The binder, a nanobody, covered a surface built mainly from β-strands on NirD, the small subunit of a nitrite reductase from Actinomycetota. All structures and binding effects described here were predicted by a model, and none is an experimental finding.

Target sequence: MIEVCAVDDVPLGEGRAATVAQRRIAIFHADSGWYALEDGCPHLGGPLSDGILADHCVVCPLHDRRFDLASGEALTDGEGVTAHRVEVRGDRVCVELAPARALASAA

Starting nanobody: QVQLQESGGGLVQPGGSLRLSCAASGRDDDFLVMGWFRQAPGKGREFVASIYSNDDITDYTDSVKGRFTISRDNAKNTMYLQMNNLKPEDTATYYCARSDSALEFYRGTGPDHWGQGTQVTVSS

Predicted starting complex, target first:
Amino acid sequence: MIEVCAVDDVPLGEGRAATVAQRRIAIFHADSGWYALEDGCPHLGGPLSDGILADHCVVCPLHDRRFDLASGEALTDGEGVTAHRVEVRGDRVCVELAPARALASAA
Amino acid sequence: QVQLQESGGGLVQPGGSLRLSCAASGRDDDFLVMGWFRQAPGKGREFVASIYSNDDITDYTDSVKGRFTISRDNAKNTMYLQMNNLKPEDTATYYCARSDSALEFYRGTGPDHWGQGTQVTVSS
Repeated sequence: MIEVCAVDDVPLGEGRAATVAQRRIAIFHADSGWYALEDGCPHLGGPLSDGILADHCVVCPLHDRRFDLASGEALTDGEGVTAHRVEVRGDRVCVELAPARALASAA
Repeated sequence: QVQLQESGGGLVQPGGSLRLSCAASGRDDDFLVMGWFRQAPGKGREFVASIYSNDDITDYTDSVKGRFTISRDNAKNTMYLQMNNLKPEDTATYYCARSDSALEFYRGTGPDHWGQGTQVTVSS
């Protein structure tokens, strides 16, 4: 697990970007909990960290592409994004970068 | 309060090397990430490199990859920037910075604490 920030650093309903192990990731504080995805939308690379949270998905800020926050699966047509495991330890937000699913795309 | 002090700057010829140091005093053990920024005259401050306080997780701006190496020595509470194959474009005041968050660190808006700066001049 790699520490990223304090829970108070990401307001409820918002996302923030960070670089972790040379990968750009998006951290989300949703009503249902905390989630992390690779930050680049597959379509045009728009930062998902700037996207709109709706229920259990994030909507890409550049187009109406939607991704499941927990799995990264595309809810519209097209390619999904890598999802990372998030764990809150005390008041710190931590991530475990996905090893198996994203080996070819985790570059 | 933590205080950061850079050293190791100077005048060097193109292709040369310098090693910058950033010593922390007043010890604050809750920071997460430390790094280097630089500012050339008339330009904004730009990200150079970062390293985590307890891991060797690093990041670099593209223009310095392969030439600069960031490192730290926790026993001495000191961070380093080894700068090789220096170019005139690397001329700037170099600042060290730290934050308790990795969020947006590379943008220069995330760091909470800054050093005073050390001048690096690369000229023939």

Numbering runs sequentially along each chain, without an antibody scheme. At the start, CDR1 and CDR2 lay against target Ile2, Glu3, Val4, Thr19 and Ala21, while CDR3 reached Val4, Cys5, Asp9, Arg16, Ala17, Arg24 and Arg92. Every substitution was made in the binder, and each design was compared with the parent sequence, the best one up to that point.

The first design, p.Asp59Lys in CDR2, was predicted to be very harmful. Asp59 had rested against target Thr19, and the lysine variant gave no reliable pose. A positive charge may have been unwelcome so near target Arg24.

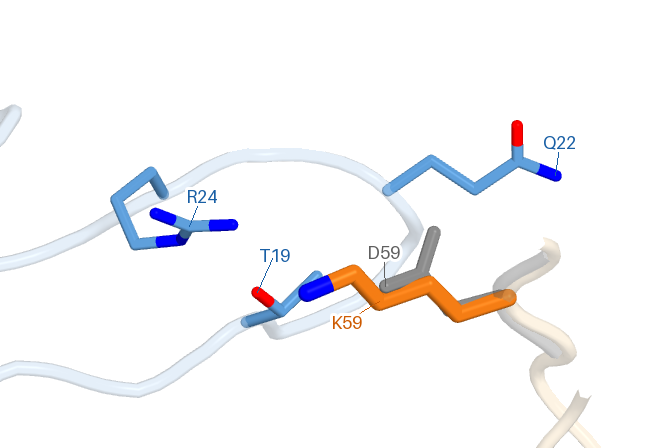
The p.Asp59Lys variant is overlaid on the earlier pose near target Thr19, Gln22 and Arg24, with the old side chain gray, the new one orange and target residues blue. Each close-up shows one of several predicted models, with close polar atoms joined by dashes; the description keeps to bonds found in a majority of the models.

In CDR3, p.Tyr106Trp was predicted to boost binding. Tyrosine had packed against target Arg24, and tryptophan kept that contact while reaching Ala17 and Ala18. Its broader ring probably covered more of the flat surface these small residues offer. This design became the parent sequence.

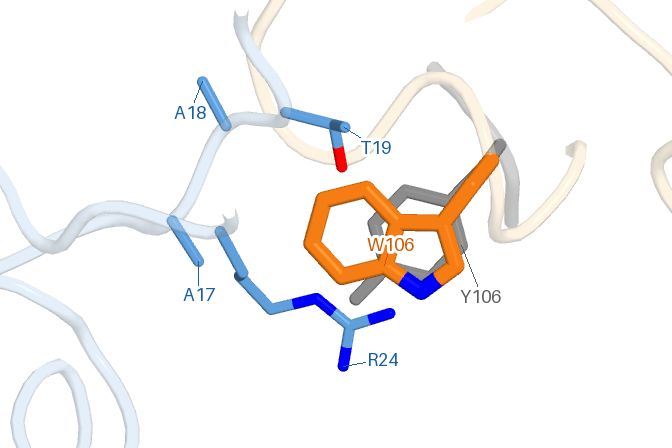
The p.Tyr106Trp site is shown with target Ala17, Ala18, Thr19 and Arg24.

The CDR2 substitution p.Asp55Thr was predicted to be harmless but no improvement. Neither side chain touched the target consistently, and the parent sequence stayed.

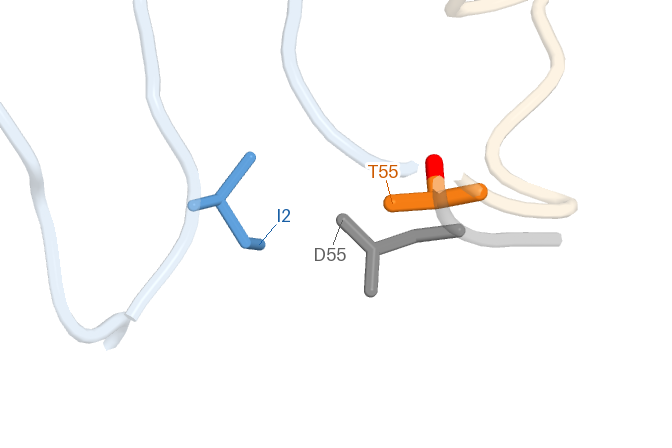
The p.Asp55Thr site is shown with target Ile2.

Combining p.Tyr52Glu and p.Asp55Asn was predicted to diminish binding. Tyr52 had packed against target Ile2 and hydrogen-bonded to the Thr19 backbone. Glutamate instead met Val20 and the Ala21 backbone, while Asn55 only grazed Ala21. Binder Ile57 left Ile2 for Gln22, and Asp59 lost Thr19. Uncovering hydrophobic Ile2 was a plausible cost, though neither substitution was tested alone.

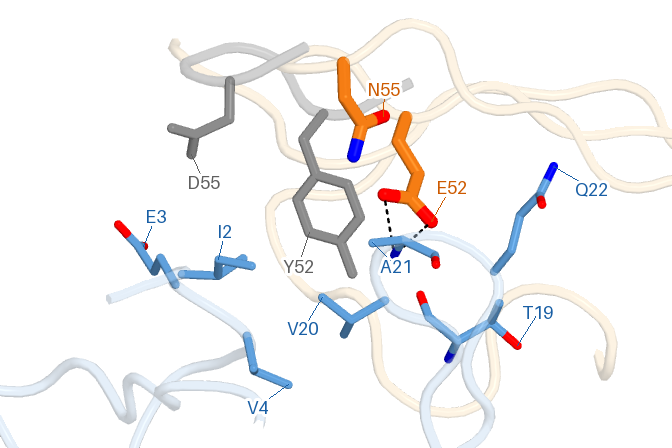
The p.Tyr52Glu and p.Asp55Asn sites are shown with target Ile2, Thr19, Val20 and Ala21.

Next came p.Ile57Val, which was predicted to be harmful. Isoleucine had spanned target Ile2 and Ala21, whereas the shorter valine met Gln22. Binder Asp59 lost Thr19, and new contacts from Tyr52, Asp55 and Glu104 apparently did not compensate. Isoleucine's extra carbon may have helped seat CDR2.

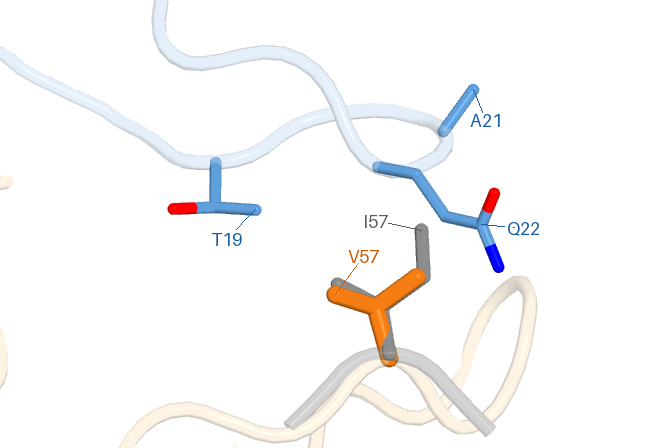
For p.Ile57Val, the old binder is overlaid on the new pose near target Thr19, Ala21 and Gln22.

Together, p.Leu32Arg in CDR1 and p.Asp59Glu were predicted to diminish binding sharply. Leu32 had packed against target Glu3 and Val4; arginine formed a salt bridge with Glu3 but gave up Val4. Glu59 lost Gln22 but hydrogen-bonded to Thr19 and paired with Arg24, while binder Ile57 lost Ile2. The new charge pairs, probably exposed to water, may have been worth less than the lost nonpolar packing.

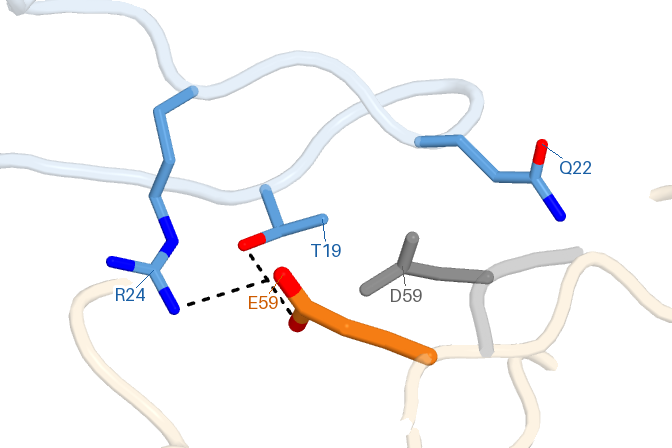
The p.Asp59Glu site is shown with target Thr19, Gln22 and Arg24.

The design carrying p.Asp55Tyr and p.Ser101Leu was predicted to be strongly harmful. Asp55 had made no lasting contact, and Ser101 had only brushed target Val4, Cys5 and Asp9. Leucine may have crowded that spot, but without a dependable pose the cause remained unclear.

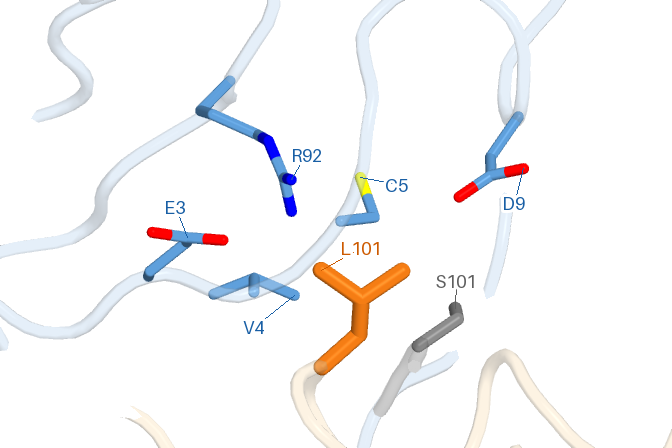
The p.Ser101Leu site is shown with target Val4, Cys5 and Asp9.

In CDR1, p.Val33Leu was predicted to be helpful. Neither residue kept in touch with the target, so contacts did not explain the gain, although better packing within the nanobody was possible. Leu33 joined Trp106 in the parent sequence.

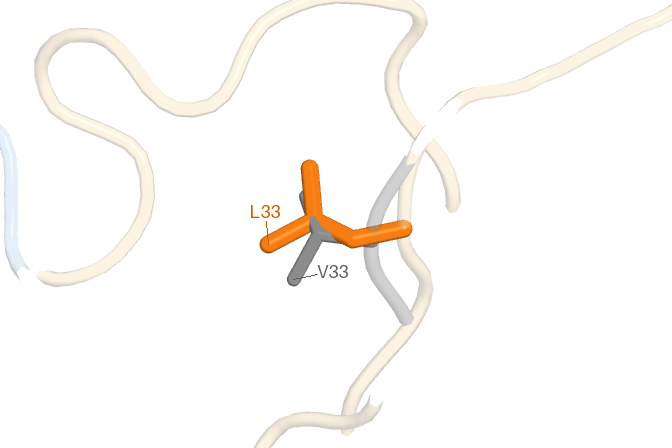
The p.Val33Leu site is shown, with no target residue close enough to draw.

The CDR3 substitution p.Leu103Phe was predicted to diminish binding greatly. Leucine had sat against target Cys5, Asp9 and Arg16. Phenylalanine kept these and also reached Val4, Val10, Ala17, Ala18 and Ile27. Given the outcome, the added contacts probably reflected a ring forced into too small a space.

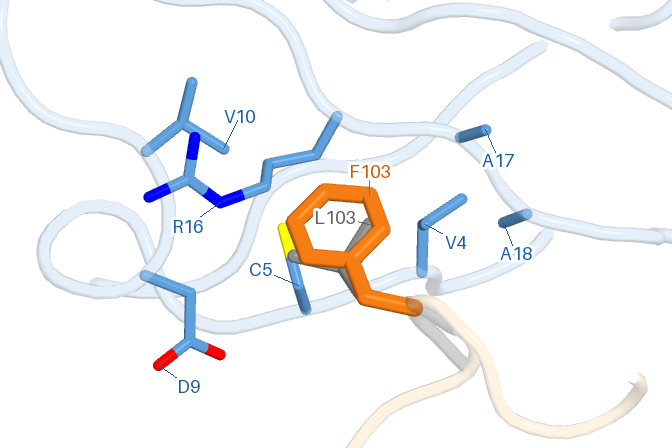
The p.Leu103Phe site is shown with target Val4, Cys5, Asp9, Val10 and Arg16.

At the same position, p.Leu103Trp was predicted to be very harmful. Leucine's fit against target Cys5, Asp9 and Arg16 gave way to an uncertain pose, again suggesting a size limit.

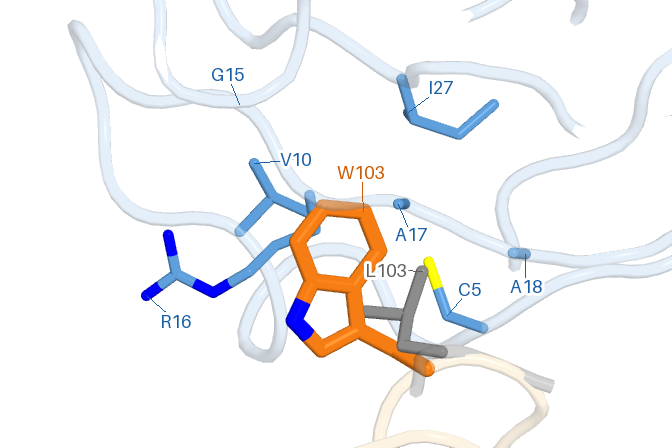
The p.Leu103Trp variant is overlaid on the earlier pose near target Cys5, Val10, Arg16 and Ile27.

Pairing p.Leu103Ile with p.Trp106Phe was predicted to leave binding about unchanged. Ile103 kept target Cys5 and Arg16 but released Asp9, which gained a hydrogen bond from binder Ser101 and came near the like-charged Asp100. Phe106 retained tryptophan's contacts and added Thr19, and binder Asp59 bonded to the Gln22 backbone. Gains and losses may have cancelled, and neither substitution was kept.

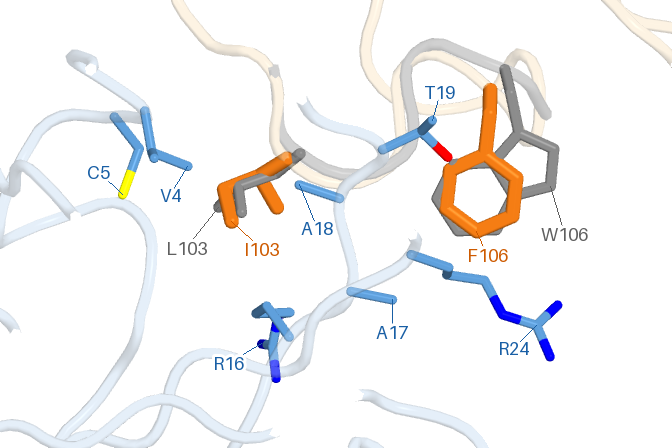
The p.Leu103Ile and p.Trp106Phe sites are shown with target Cys5, Arg16, Ala17, Ala18, Thr19 and Arg24.

With p.Leu32Gln and p.Asp100Ser, the change was predicted to be severely harmful. Gln32 touched target Glu3 but not Val4, and position 100 lost its backbone hydrogen bond to Arg92. Binder Tyr52 also lost its bond to the Glu3 backbone, although Glu104 gained one at Ala17. Either substitution could have loosened the hold on the target's first strand.

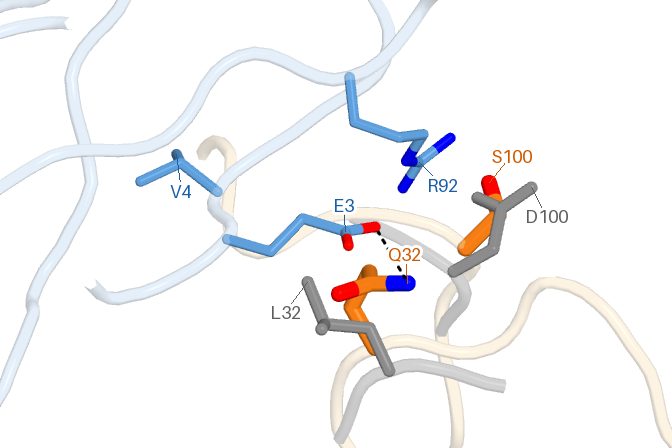
The p.Leu32Gln and p.Asp100Ser sites are shown with target Glu3, Val4 and Arg92.

Introducing p.Tyr52Gly and p.Ala102Tyr was predicted to diminish binding drastically. Tyr52 had engaged target Ile2 and Glu3, and Ala102 had packed against Val4, bonding backbone to backbone. No trustworthy pose emerged. Removing one ring could have left a gap, and adding the other could have pushed the backbones apart.

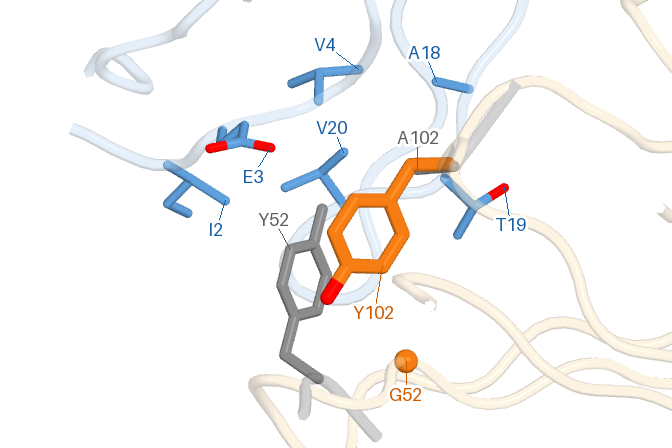
The p.Ala102Tyr and p.Tyr52Gly sites are shown with target Ile2, Glu3, Val4 and Thr19.

The combination of p.Leu32Glu and p.Asp59Gly was predicted to be highly harmful, and its pose was unresolved. Glutamate put a negative charge where leucine had met target Glu3 and Val4, while glycine removed the side chain that had met Thr19 and Gln22. Both may have contributed.

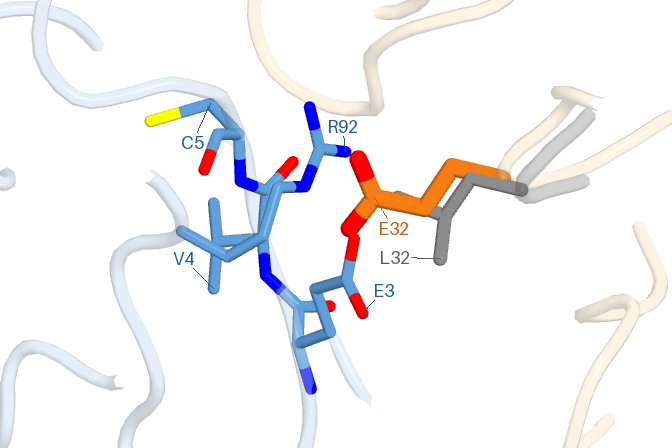
For p.Leu32Glu, the variant is overlaid on the earlier pose near target Glu3 and Val4.

On its own, p.Leu32Asn was predicted to diminish binding steeply. Asparagine replaced leucine's packing with hydrogen bonds to the backbone of target Glu3 and Val4, and binder Tyr52 lost its bond to Glu3. This isolated change suggested that nonpolar cover mattered more here than added polar bonds.

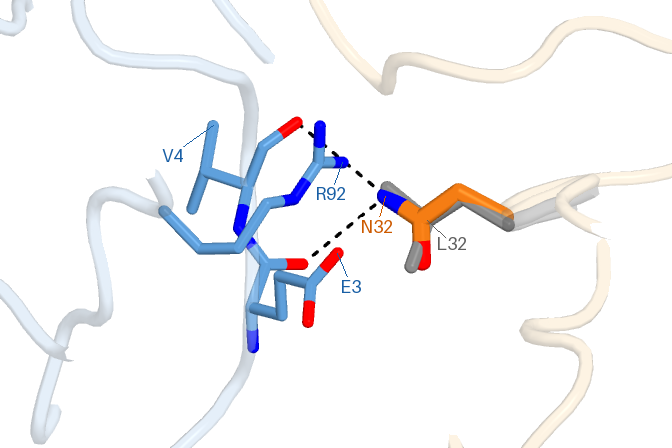
The p.Leu32Asn site is shown with target Glu3, Val4 and Arg92.

Bringing together p.Leu32Lys and p.Leu103Tyr was predicted to be very harmful. The leucines had covered target Glu3 and Val4, and Cys5, Asp9 and Arg16, respectively, and the variant could not be placed with confidence. A charge at 32 and a ring at 103 both echoed earlier setbacks, but their shares could not be separated.

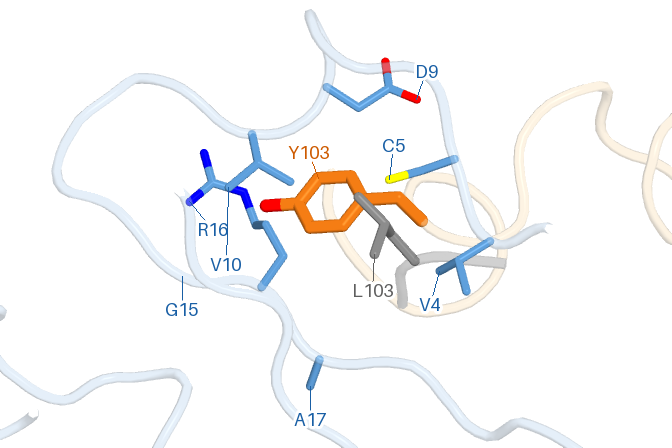
For p.Leu103Tyr, the variant is overlaid on the earlier pose near target Cys5, Asp9, Val10 and Arg16.

The pairing of p.Leu103Ile and p.Glu104Tyr was predicted to boost binding. Ile103 again held target Cys5 and Arg16, leaving Asp9 to hydrogen-bond with binder Ser101. Tyr104 preserved glutamate's backbone-to-backbone bond with Ala17 and added packing against Arg16 and Ala17. A ring lying along the arginine could explain the gain, but neither substitution was isolated. Both were carried forward.

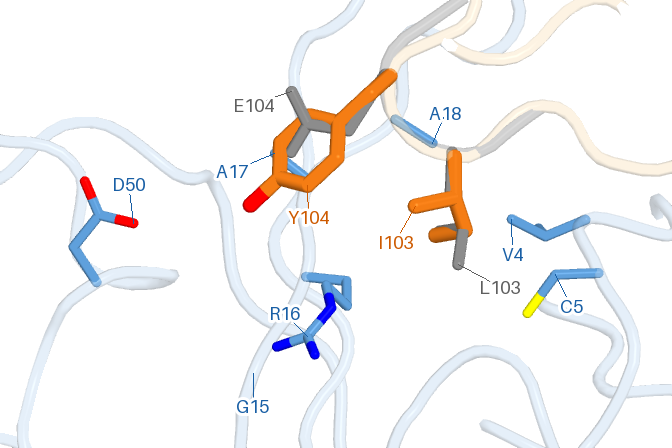
The p.Leu103Ile and p.Glu104Tyr sites are shown with target Cys5, Arg16 and Ala17.

That design was the best overall. With p.Val33Leu, p.Leu103Ile, p.Glu104Tyr and p.Tyr106Trp, it was predicted to bind far better than the starting nanobody, and its modelled interface was confident.

Final nanobody: QVQLQESGGGLVQPGGSLRLSCAASGRDDDFLLMGWFRQAPGKGREFVASIYSNDDITDYTDSVKGRFTISRDNAKNTMYLQMNNLKPEDTATYYCARSDSAIYFWRGTGPDHWGQGTQVTVSS

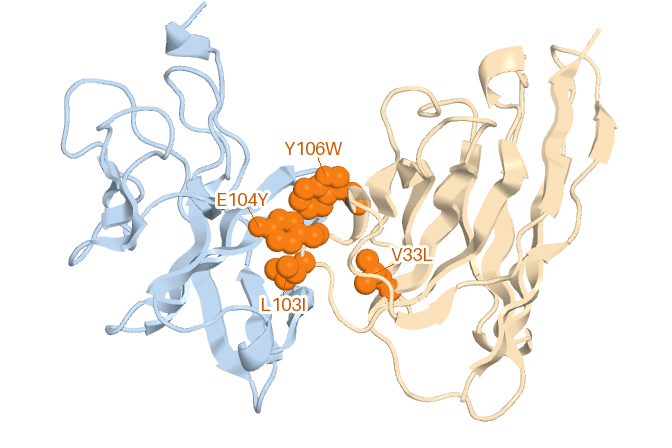
The final complex is shown with the target pale blue, the binder pale orange and the side chains that differ from the start as orange spheres.

For this target, the predictions favored a CDR3 held by backbone hydrogen bonds, from Asp100 to target Arg92, Ala102 to Val4, and position 104 to Ala17. Small side chains stayed at 101 and 102, where larger ones were tried only in pairs. Position 103 suited leucine or isoleucine against target Cys5 and Arg16. Aromatics fitted further along, with tyrosine at 104 over target Arg16 and tryptophan at 106 over Ala17, Ala18 and Arg24.

Outside CDR3, the predictions favored Leu32 against target Glu3 and Val4, Tyr52 and Ile57 around Ile2, and Asp59 beside Thr19 and Gln22, with Leu33 helping without direct contact. They argued against rings at 103, polar or charged residues at 32, a shorter side chain at 57, lysine at 59, and trading nonpolar packing for extra hydrogen bonds or salt bridges.